The target is an HNH endonuclease: MARRHSKQDPYGDSHGEEEAPAPPPSCWLCGRATGKTIIWHHPVPKSRGGRDVVPMHAICQQTLTLNFTNSELQRHGMDVESLLANPNVRKFVDWVANKDPDFTATLARKKR

The starting binder is a nanobody, numbered sequentially rather than by an antibody scheme: EVQLVESGGGLVQPGGSLRLSCAASGFKFGLRLMSWVRQAPGKGLEWIGRILYIGVAEYNPSLKSLVTISRDNSKNTLYLQMNSLRAEDTATYYCARVNPGFPENYLGFMIWGQGTTVTVSS

The predicted pose of the binder on its target:
């Protein structure tokens, strides 16, 4: 990471060395670092009033849309624990744990 | 109530090793992404790494050769193994629960422990 460049008097209001590089944002669902492509996902769908965004891999967002309805996301979408309680989502997260940040694959539709 | 309690800090000689622990309570530990950070005297926070639900870890590249993060979900405990310690590793070390739903805050050190202090000195 490049050092943070101070635009202010460096002797007047800050005494620390430049902070270490921030990590790349972690994917909100799986926790792996994000890569070149970051999806800024609305955990509660925007159509259902969701205002917050979180960083995600595209494949991780696809997993959510394949396993949850908009109504379920409206009720539980901000609660990653509830999302991970879905066994298909948990299997997915475990499966990608060692995959490259930009890994993609075609996902099977969930069974109803 | 969510609690994170770090332990295992102390005085260690240069070149030594130390294992820190973080006991977690009040939440489903196995469903949370966890992190270690440190703050040296007079410096800002330095991210050490994060660990996924099943124990796969990602590290600050500048520290990767010195540290290993692990977790034991059955004991609700997060660990930081540090090796080849130097004076510059003197810091207070904190474990943190990464909180989903903090788009305004990168990583979001939303819940931190009180920290454990490591001093590396001859």
């Amino acid at each position: 990471m490049a050092r943070r460049h101070s635009k202010q008097d460096p002797y007047g209001d800050s005494h620390g060395e430049e902070e270490a590089p921030a990590p790349p944002p972690s994917c909100w669902l799986c926790g792996r670092a994000t890569g070149k492509t970051i999806i800024w996902h609305h955990p509660v769908p925007k159509s259902r009033g969701g205002r917050d965004v979180v960083p995600m891999h595209a494949i991780c967002q696809q997993t959510l849309t394949l396993n949850f309805t908009n109504s379920e996301l409206q009720r539980h979408g901000m609660d990653v624990e509830s999302l991970l309680a879905n066994p298909n989502v948990r299997k997915f997260v475990d499966w990608v744990a060692n995959k490259d940040p930009d890994f993609t694959a075609t996902l099977a539709r969930k069974k109803r | 109530e969510v609690q994170l309690v770090e332990s295992g800090g102390g005085l260690v000689q240069p070149g030594g090793s130390l294992r820190l622990s973080c006991a977690a309570s009040g939440f489903k530990f196995g469903l949370r992404l966890m992190s270690w950070v440190r703050q040296a005297p007079g410096k800002g926070l330095e991210w050490i790494g994060r660990i996924l639900y099943i124990g796969v870890a990602e590290y600050n590249p500048s520290l990767k050769s010195l540290v290993t993060i692990s977790r034991d979900n059955s004991k609700n405990t997060l660990y930081l193994q540090m090796n080849s310690l130097r004076a510059e590793d003197t810091a207070t070390y904190y474990c943190a629960r990464v909180n989903p739903g903090f788009p305004e805050n990168y990583l979001g050190f939303m819940i931190w422990g009180q920290g454990t202090t490591v001093t590396v000195s001859s």

The site pairs a target loop, including Trp28 to Ala33, with a helical surface bearing Glu81, Leu84, Val93 and Ala97. All structures and outcomes here are computed, not measured. Each mutant is compared with the reference, the best design so far, and changes carry forward only where stated.

## Mutant 1

Binder Leu52, in CDR2, rests against target Gly31, Arg32 and Ala97, while Leu107, in CDR3, has no steady contact. What affinity change is expected with tryptophan in place of Leu52 and valine in place of Leu107?

Prediction: A large decrease. No reliable pose emerges. Tryptophan may be too bulky, but this mutant cannot separate the changes.

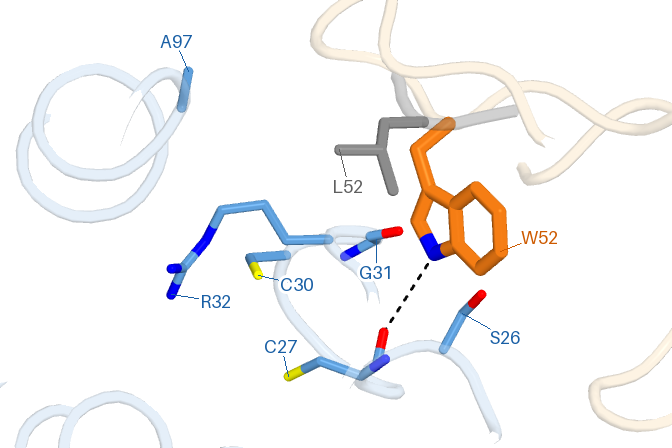
Tryptophan (orange) in place of Leu52 (gray), with target residues in blue, including Gly31, Arg32 and Ala97. The close-ups each come from a single predicted structure, whose polar contacts are dashed; the description keeps to bonds found in a majority of the models.

## Mutant 2

Binder Val56, in CDR2, touches target Ala97. Briefly, what does glutamine in place of Val56 do to binding?

Prediction: It impairs binding. The binder's placement becomes uncertain. A long polar side chain probably suits alanine's methyl group less well.

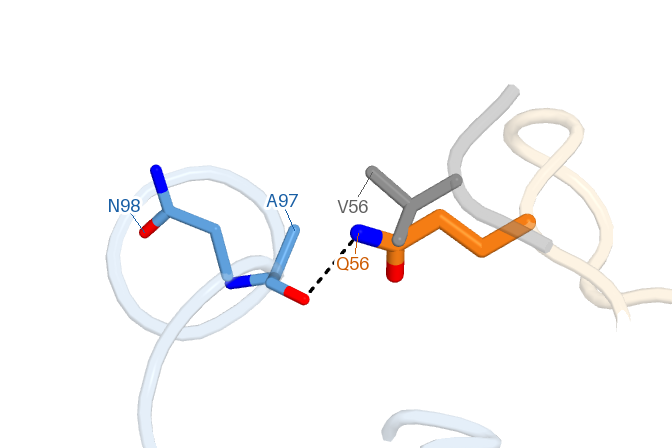
Glutamine in place of Val56, near target Ala97 and Asn98.

## Mutant 3

How does phenylalanine in place of Leu52, the binder residue against target Gly31, Arg32 and Ala97, affect recognition on its own?

Prediction: Recognition suffers greatly. As with tryptophan, there is no dependable pose, suggesting too little room for an aromatic ring.

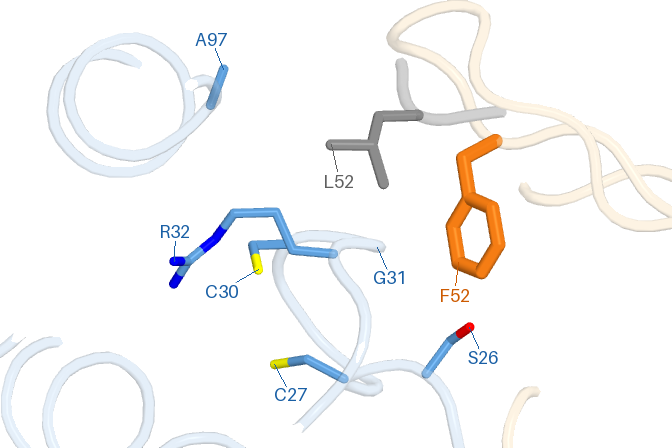
Phenylalanine in place of Leu52, near target Gly31, Arg32 and Ala97.

## Mutant 4

Binder Leu31, in CDR1, leans on target Glu81. What's the verdict on valine in place of Leu31?

Prediction: Unfavourable, with weaker binding. The complex cannot be modelled confidently; valine may be too short to reach Glu81.

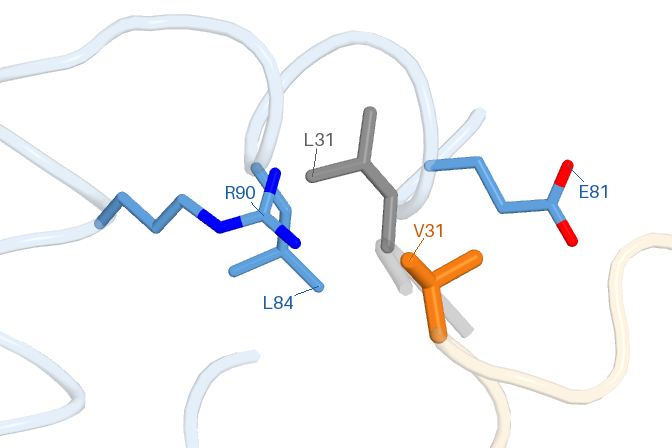
Valine in place of Leu31, near target Glu81, Leu84 and Arg90.

## Mutant 5

Binder Glu104, in CDR3, has no lasting target contact. Does proline in place of Glu104 make a weaker binder?

Prediction: Not weaker; stronger, in fact. This becomes the reference. The proline only grazes target Pro23 and Pro24, but the binder shifts, gaining hydrogen bonds from its Gly30 backbone to target Arg90 and its Phe102 backbone to target Ser26. Binder Glu46, Trp47 and Leu52 release target Ala20, Pro23 and Arg32, respectively. Proline restricts the backbone and may hold CDR3 in a shape suited to Ser26.

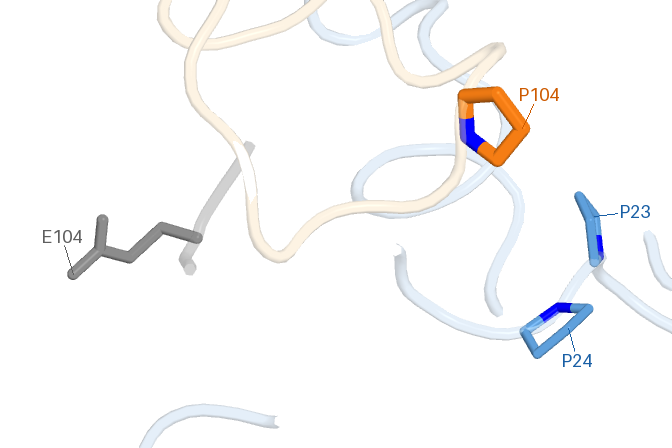
Proline in place of Glu104, near target Pro23 and Pro24.

## Mutant 6

Binder Pro100, in CDR3, lies against target Trp28. With tyrosine in place of Pro100, does the binder hold on as well as before?

Prediction: No, far less well. No trustworthy pose is found. Tyrosine likely disturbs both the loop's shape and a close fit against tryptophan.

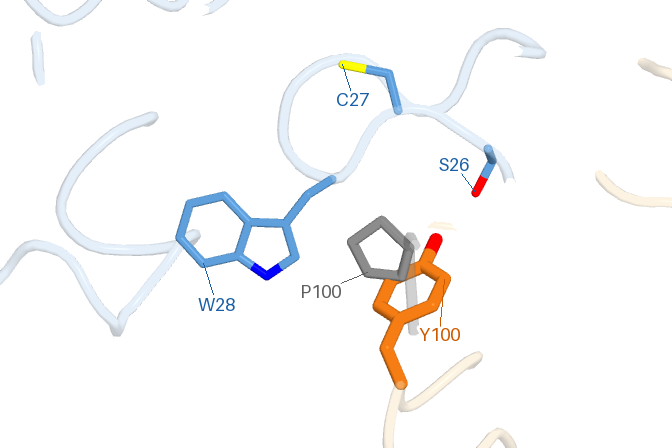
Tyrosine in place of Pro100, near target Ser26, Cys27 and Trp28.

## Mutant 7

Binder Pro103, in CDR3, meets target Pro23 and Pro25. What affinity change is expected with isoleucine in place of Pro103?

Prediction: A large decrease. The pose is left unresolved. A compact ring may fit this proline-rich stretch better than a branched side chain.

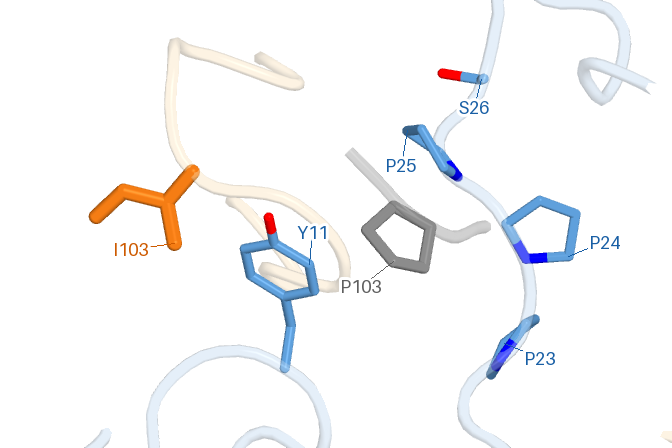
Isoleucine in place of Pro103, near target Pro23, Pro24 and Pro25.

## Mutant 8

The backbone of binder Gly30, in CDR1, hydrogen-bonds to target Arg90. In short, what does serine in place of Gly30 do to binding?

Prediction: It improves binding, and serine joins the reference. The same bond persists, so contacts do not explain the gain. Serine, being less flexible, may steady the loop.

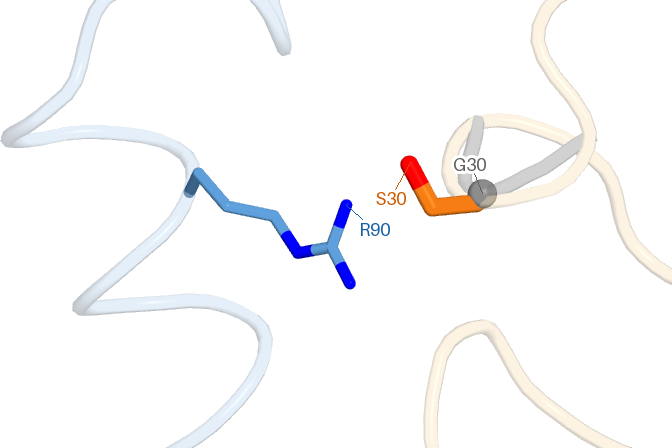
Serine in place of Gly30, near target Arg90.

## Mutant 9

Binder Arg50, in CDR2, hydrogen-bonds to the backbone of target Gly31. How does serine in place of Arg50 affect recognition?

Prediction: Recognition suffers greatly. The binder cannot be placed reliably. Serine presumably cannot span the distance that arginine bridges.

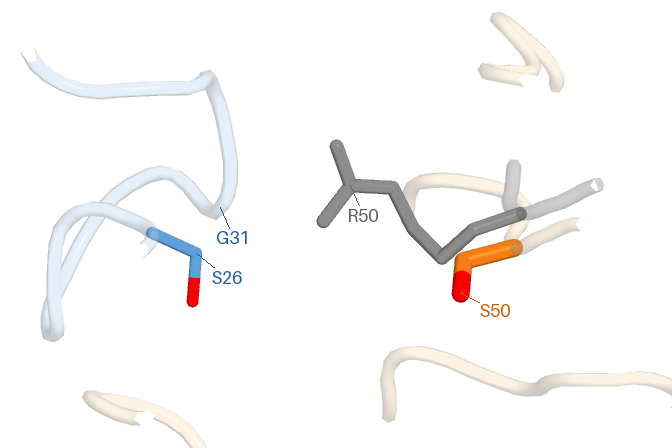
Serine in place of Arg50, near target Ser26 and Gly31.

## Mutant 10

Binder Leu52 touches target Gly31 and Ala97. Its neighbour Tyr53 nestles against target Cys30, Leu84 and Val93, hydrogen-bonding to the Leu29 backbone and, through its own backbone, to Arg90. What's the verdict on phenylalanine in place of Leu52 with arginine in place of Tyr53?

Prediction: Unfavourable, with much weaker binding. No convincing pose remains. Arginine brings charge to a hydrophobic patch, but phenylalanine was already damaging alone, so arginine's share is unknown.

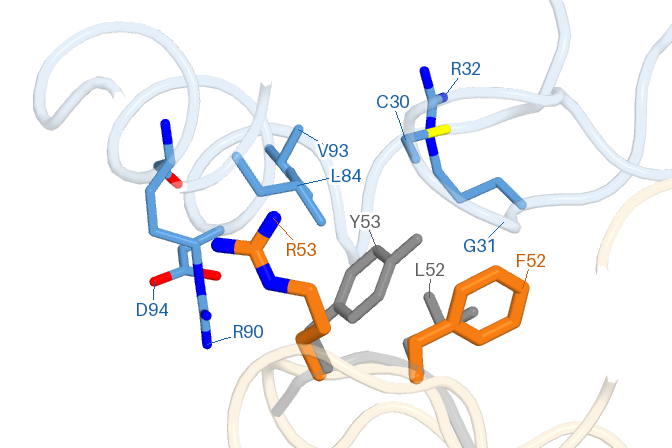
Arginine in place of Tyr53 and phenylalanine in place of Leu52, near target Cys30, Gly31, Leu84 and Val93.

## Mutant 11

Binder Ile54, in CDR2, sits against target Asp94 and Ala97. Does glycine in place of Ile54 weaken the binder?

Prediction: Not weaker, just about equivalent. The reference keeps isoleucine. Glycine merely brushes target Arg90 and Asp94, suggesting that isoleucine's packing adds little overall.

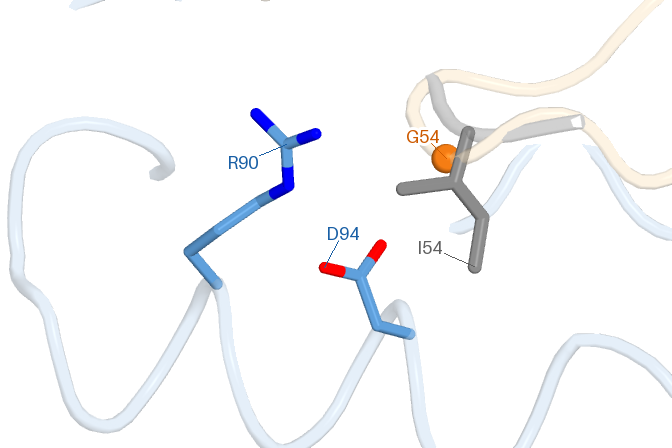
Glycine in place of Ile54, near target Arg90 and Asp94.

## Mutant 12

Binder Pro103 still contacts target Pro23 and Pro25. With valine in place of Pro103, does the binder hold on as well?

Prediction: No, far less well. Valine hardly reaches target Pro25. The pose moves, and although binder Trp47 regains target Pro23, binder Phe102 loses its hydrogen bonds to target Ser26. Together with the isoleucine result, this suggests that proline positions the neighbouring backbone.

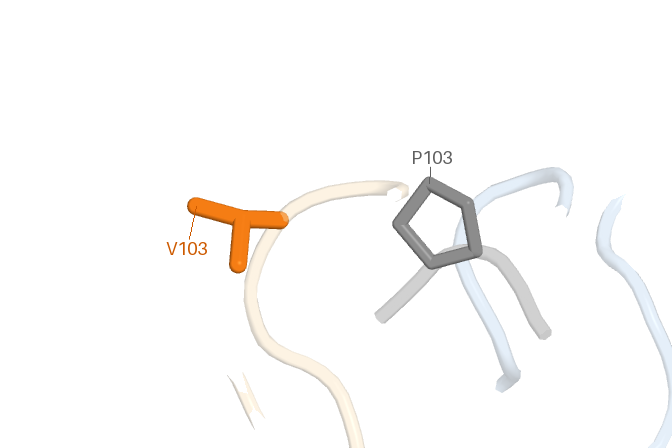
Valine in place of Pro103, with no target residue close enough to draw.

## Mutant 13

Binder Asn99 and Met110, in CDR3, make no consistent target contact. What affinity change is expected with arginine in place of Asn99 and asparagine in place of Met110?

Prediction: An increase, and both changes enter the reference. Arg99 skims target Ser26, while Asn110 has no steady partner. Binder Glu58 picks up target Arg32 and a hydrogen bond to the Ala33 backbone, and target Pro23 passes from binder Pro103 to Pro104. The benefit looks indirect, and neither change can be credited alone.

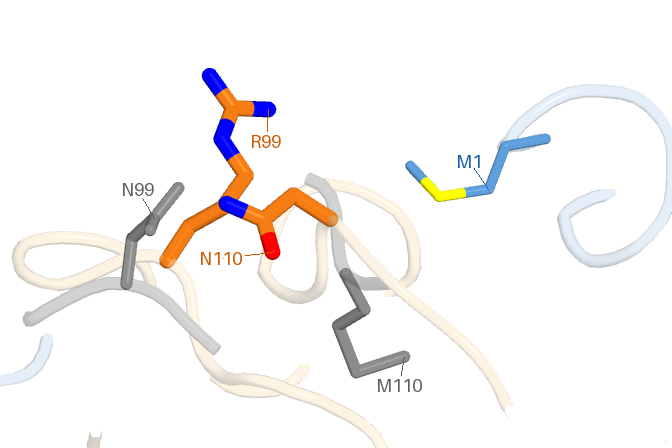
Arginine in place of Asn99 and asparagine in place of Met110, with target Met1.

## Mutant 14

Binder Val56 now touches target Ala97 and Asn98. Briefly, what does aspartate in place of Val56 do to binding?

Prediction: It impairs binding severely. Aspartate keeps both contacts, but the pose shifts: binder Leu52 and Glu58 leave target Arg32, and the bond to target Ala33 breaks. As with glutamine, polarity seems unwelcome here.

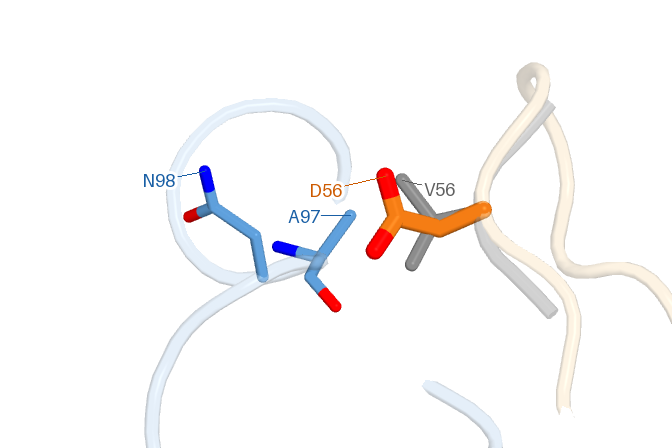
Aspartate in place of Val56, near target Ala97 and Asn98.

## Mutant 15

Binder Tyr53 engages target Leu29, Cys30, Leu84 and Val93, while Glu58, also in CDR2, holds target Arg32 and Ala33. How do isoleucine in place of Tyr53 and methionine in place of Glu58 affect recognition?

Prediction: Recognition suffers greatly. The modelled pose is unreliable. Both changes remove groups that hydrogen-bond to the target backbone, so either could be responsible.

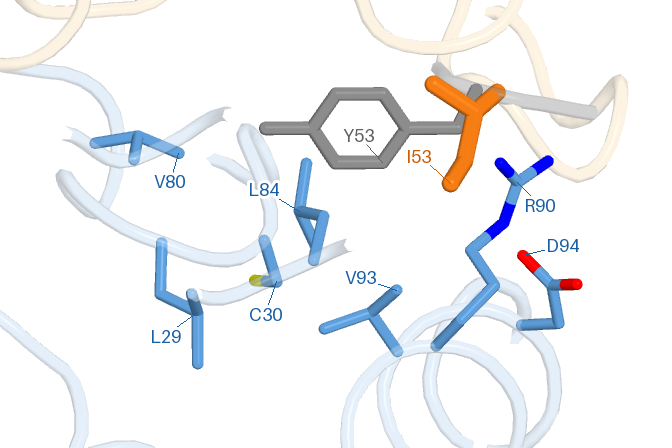
Isoleucine in place of Tyr53, near target Leu29, Cys30, Leu84 and Val93.

## Mutant 16

Binder Val56 rests on target Ala97 and Asn98, and binder Glu58 reaches target Arg32 and Ala33. What's the verdict on serine in place of Val56 with aspartate in place of Glu58?

Prediction: Unfavourable, with much weaker binding. Ser56 hydrogen-bonds to target Asn98, but Asp58 makes no stable contact. In the shifted pose, binder Leu33 and Leu52 lose target Gly31 and Ala97, respectively, and binder Gly101 loses its bond to the target Ser26 backbone. Serine's polarity, aspartate's shorter reach or both may be to blame.

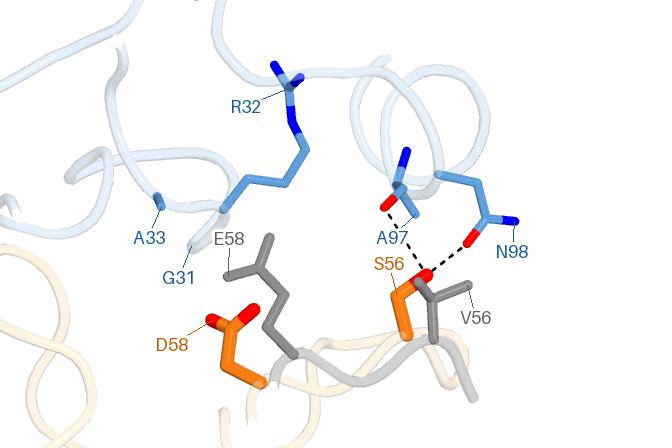
Serine in place of Val56 and aspartate in place of Glu58, near target Arg32, Ala33, Ala97 and Asn98.

## What the target wants

The best design is mutant 13, predicted to bind far better than the start: EVQLVESGGGLVQPGGSLRLSCAASGFKFSLRLMSWVRQAPGKGLEWIGRILYIGVAEYNPSLKSLVTISRDNSKNTLYLQMNSLRAEDTATYYCARVRPGFPPNYLGFNIWGQGTTVTVSS

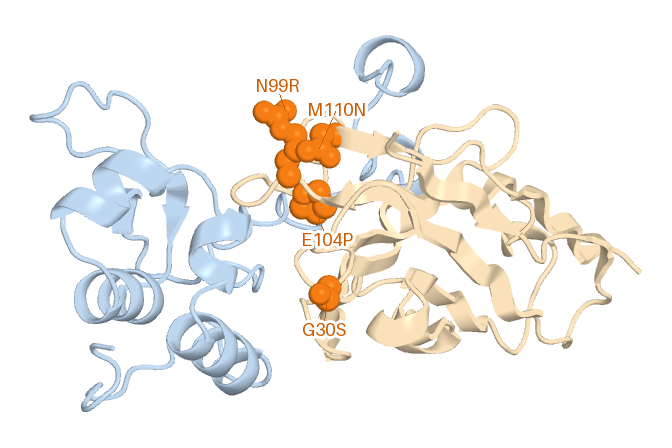
The whole complex, target pale blue and binder pale orange, with side chains that differ from the start as orange spheres.

The predictions favour a CDR2 that bridges the target's loop and helical surface: long Arg50 and Glu58 reaching the target backbone, aliphatic Leu52, Tyr53 on the hydrophobic patch, and small, nonpolar Val56. The case for Tyr53 and Glu58 rests on contacts and paired changes, while position 54 tolerates glycine.

In CDR1, they favour Leu31 against target Glu81, which also forms a salt bridge with binder Arg32. In CDR3, Pro100 and Pro103 meet target Trp28 and Pro25, flanking backbone hydrogen bonds to target Ser26. The retained changes (Ser30, Pro104 and the Arg99 and Asn110 pair) probably help through loop shape more than direct contact.

The changes they disfavour are aromatic rings at binder position 52, polar side chains at 56, shorter ones at 31 or 50, and replacing the prolines at 100 and 103.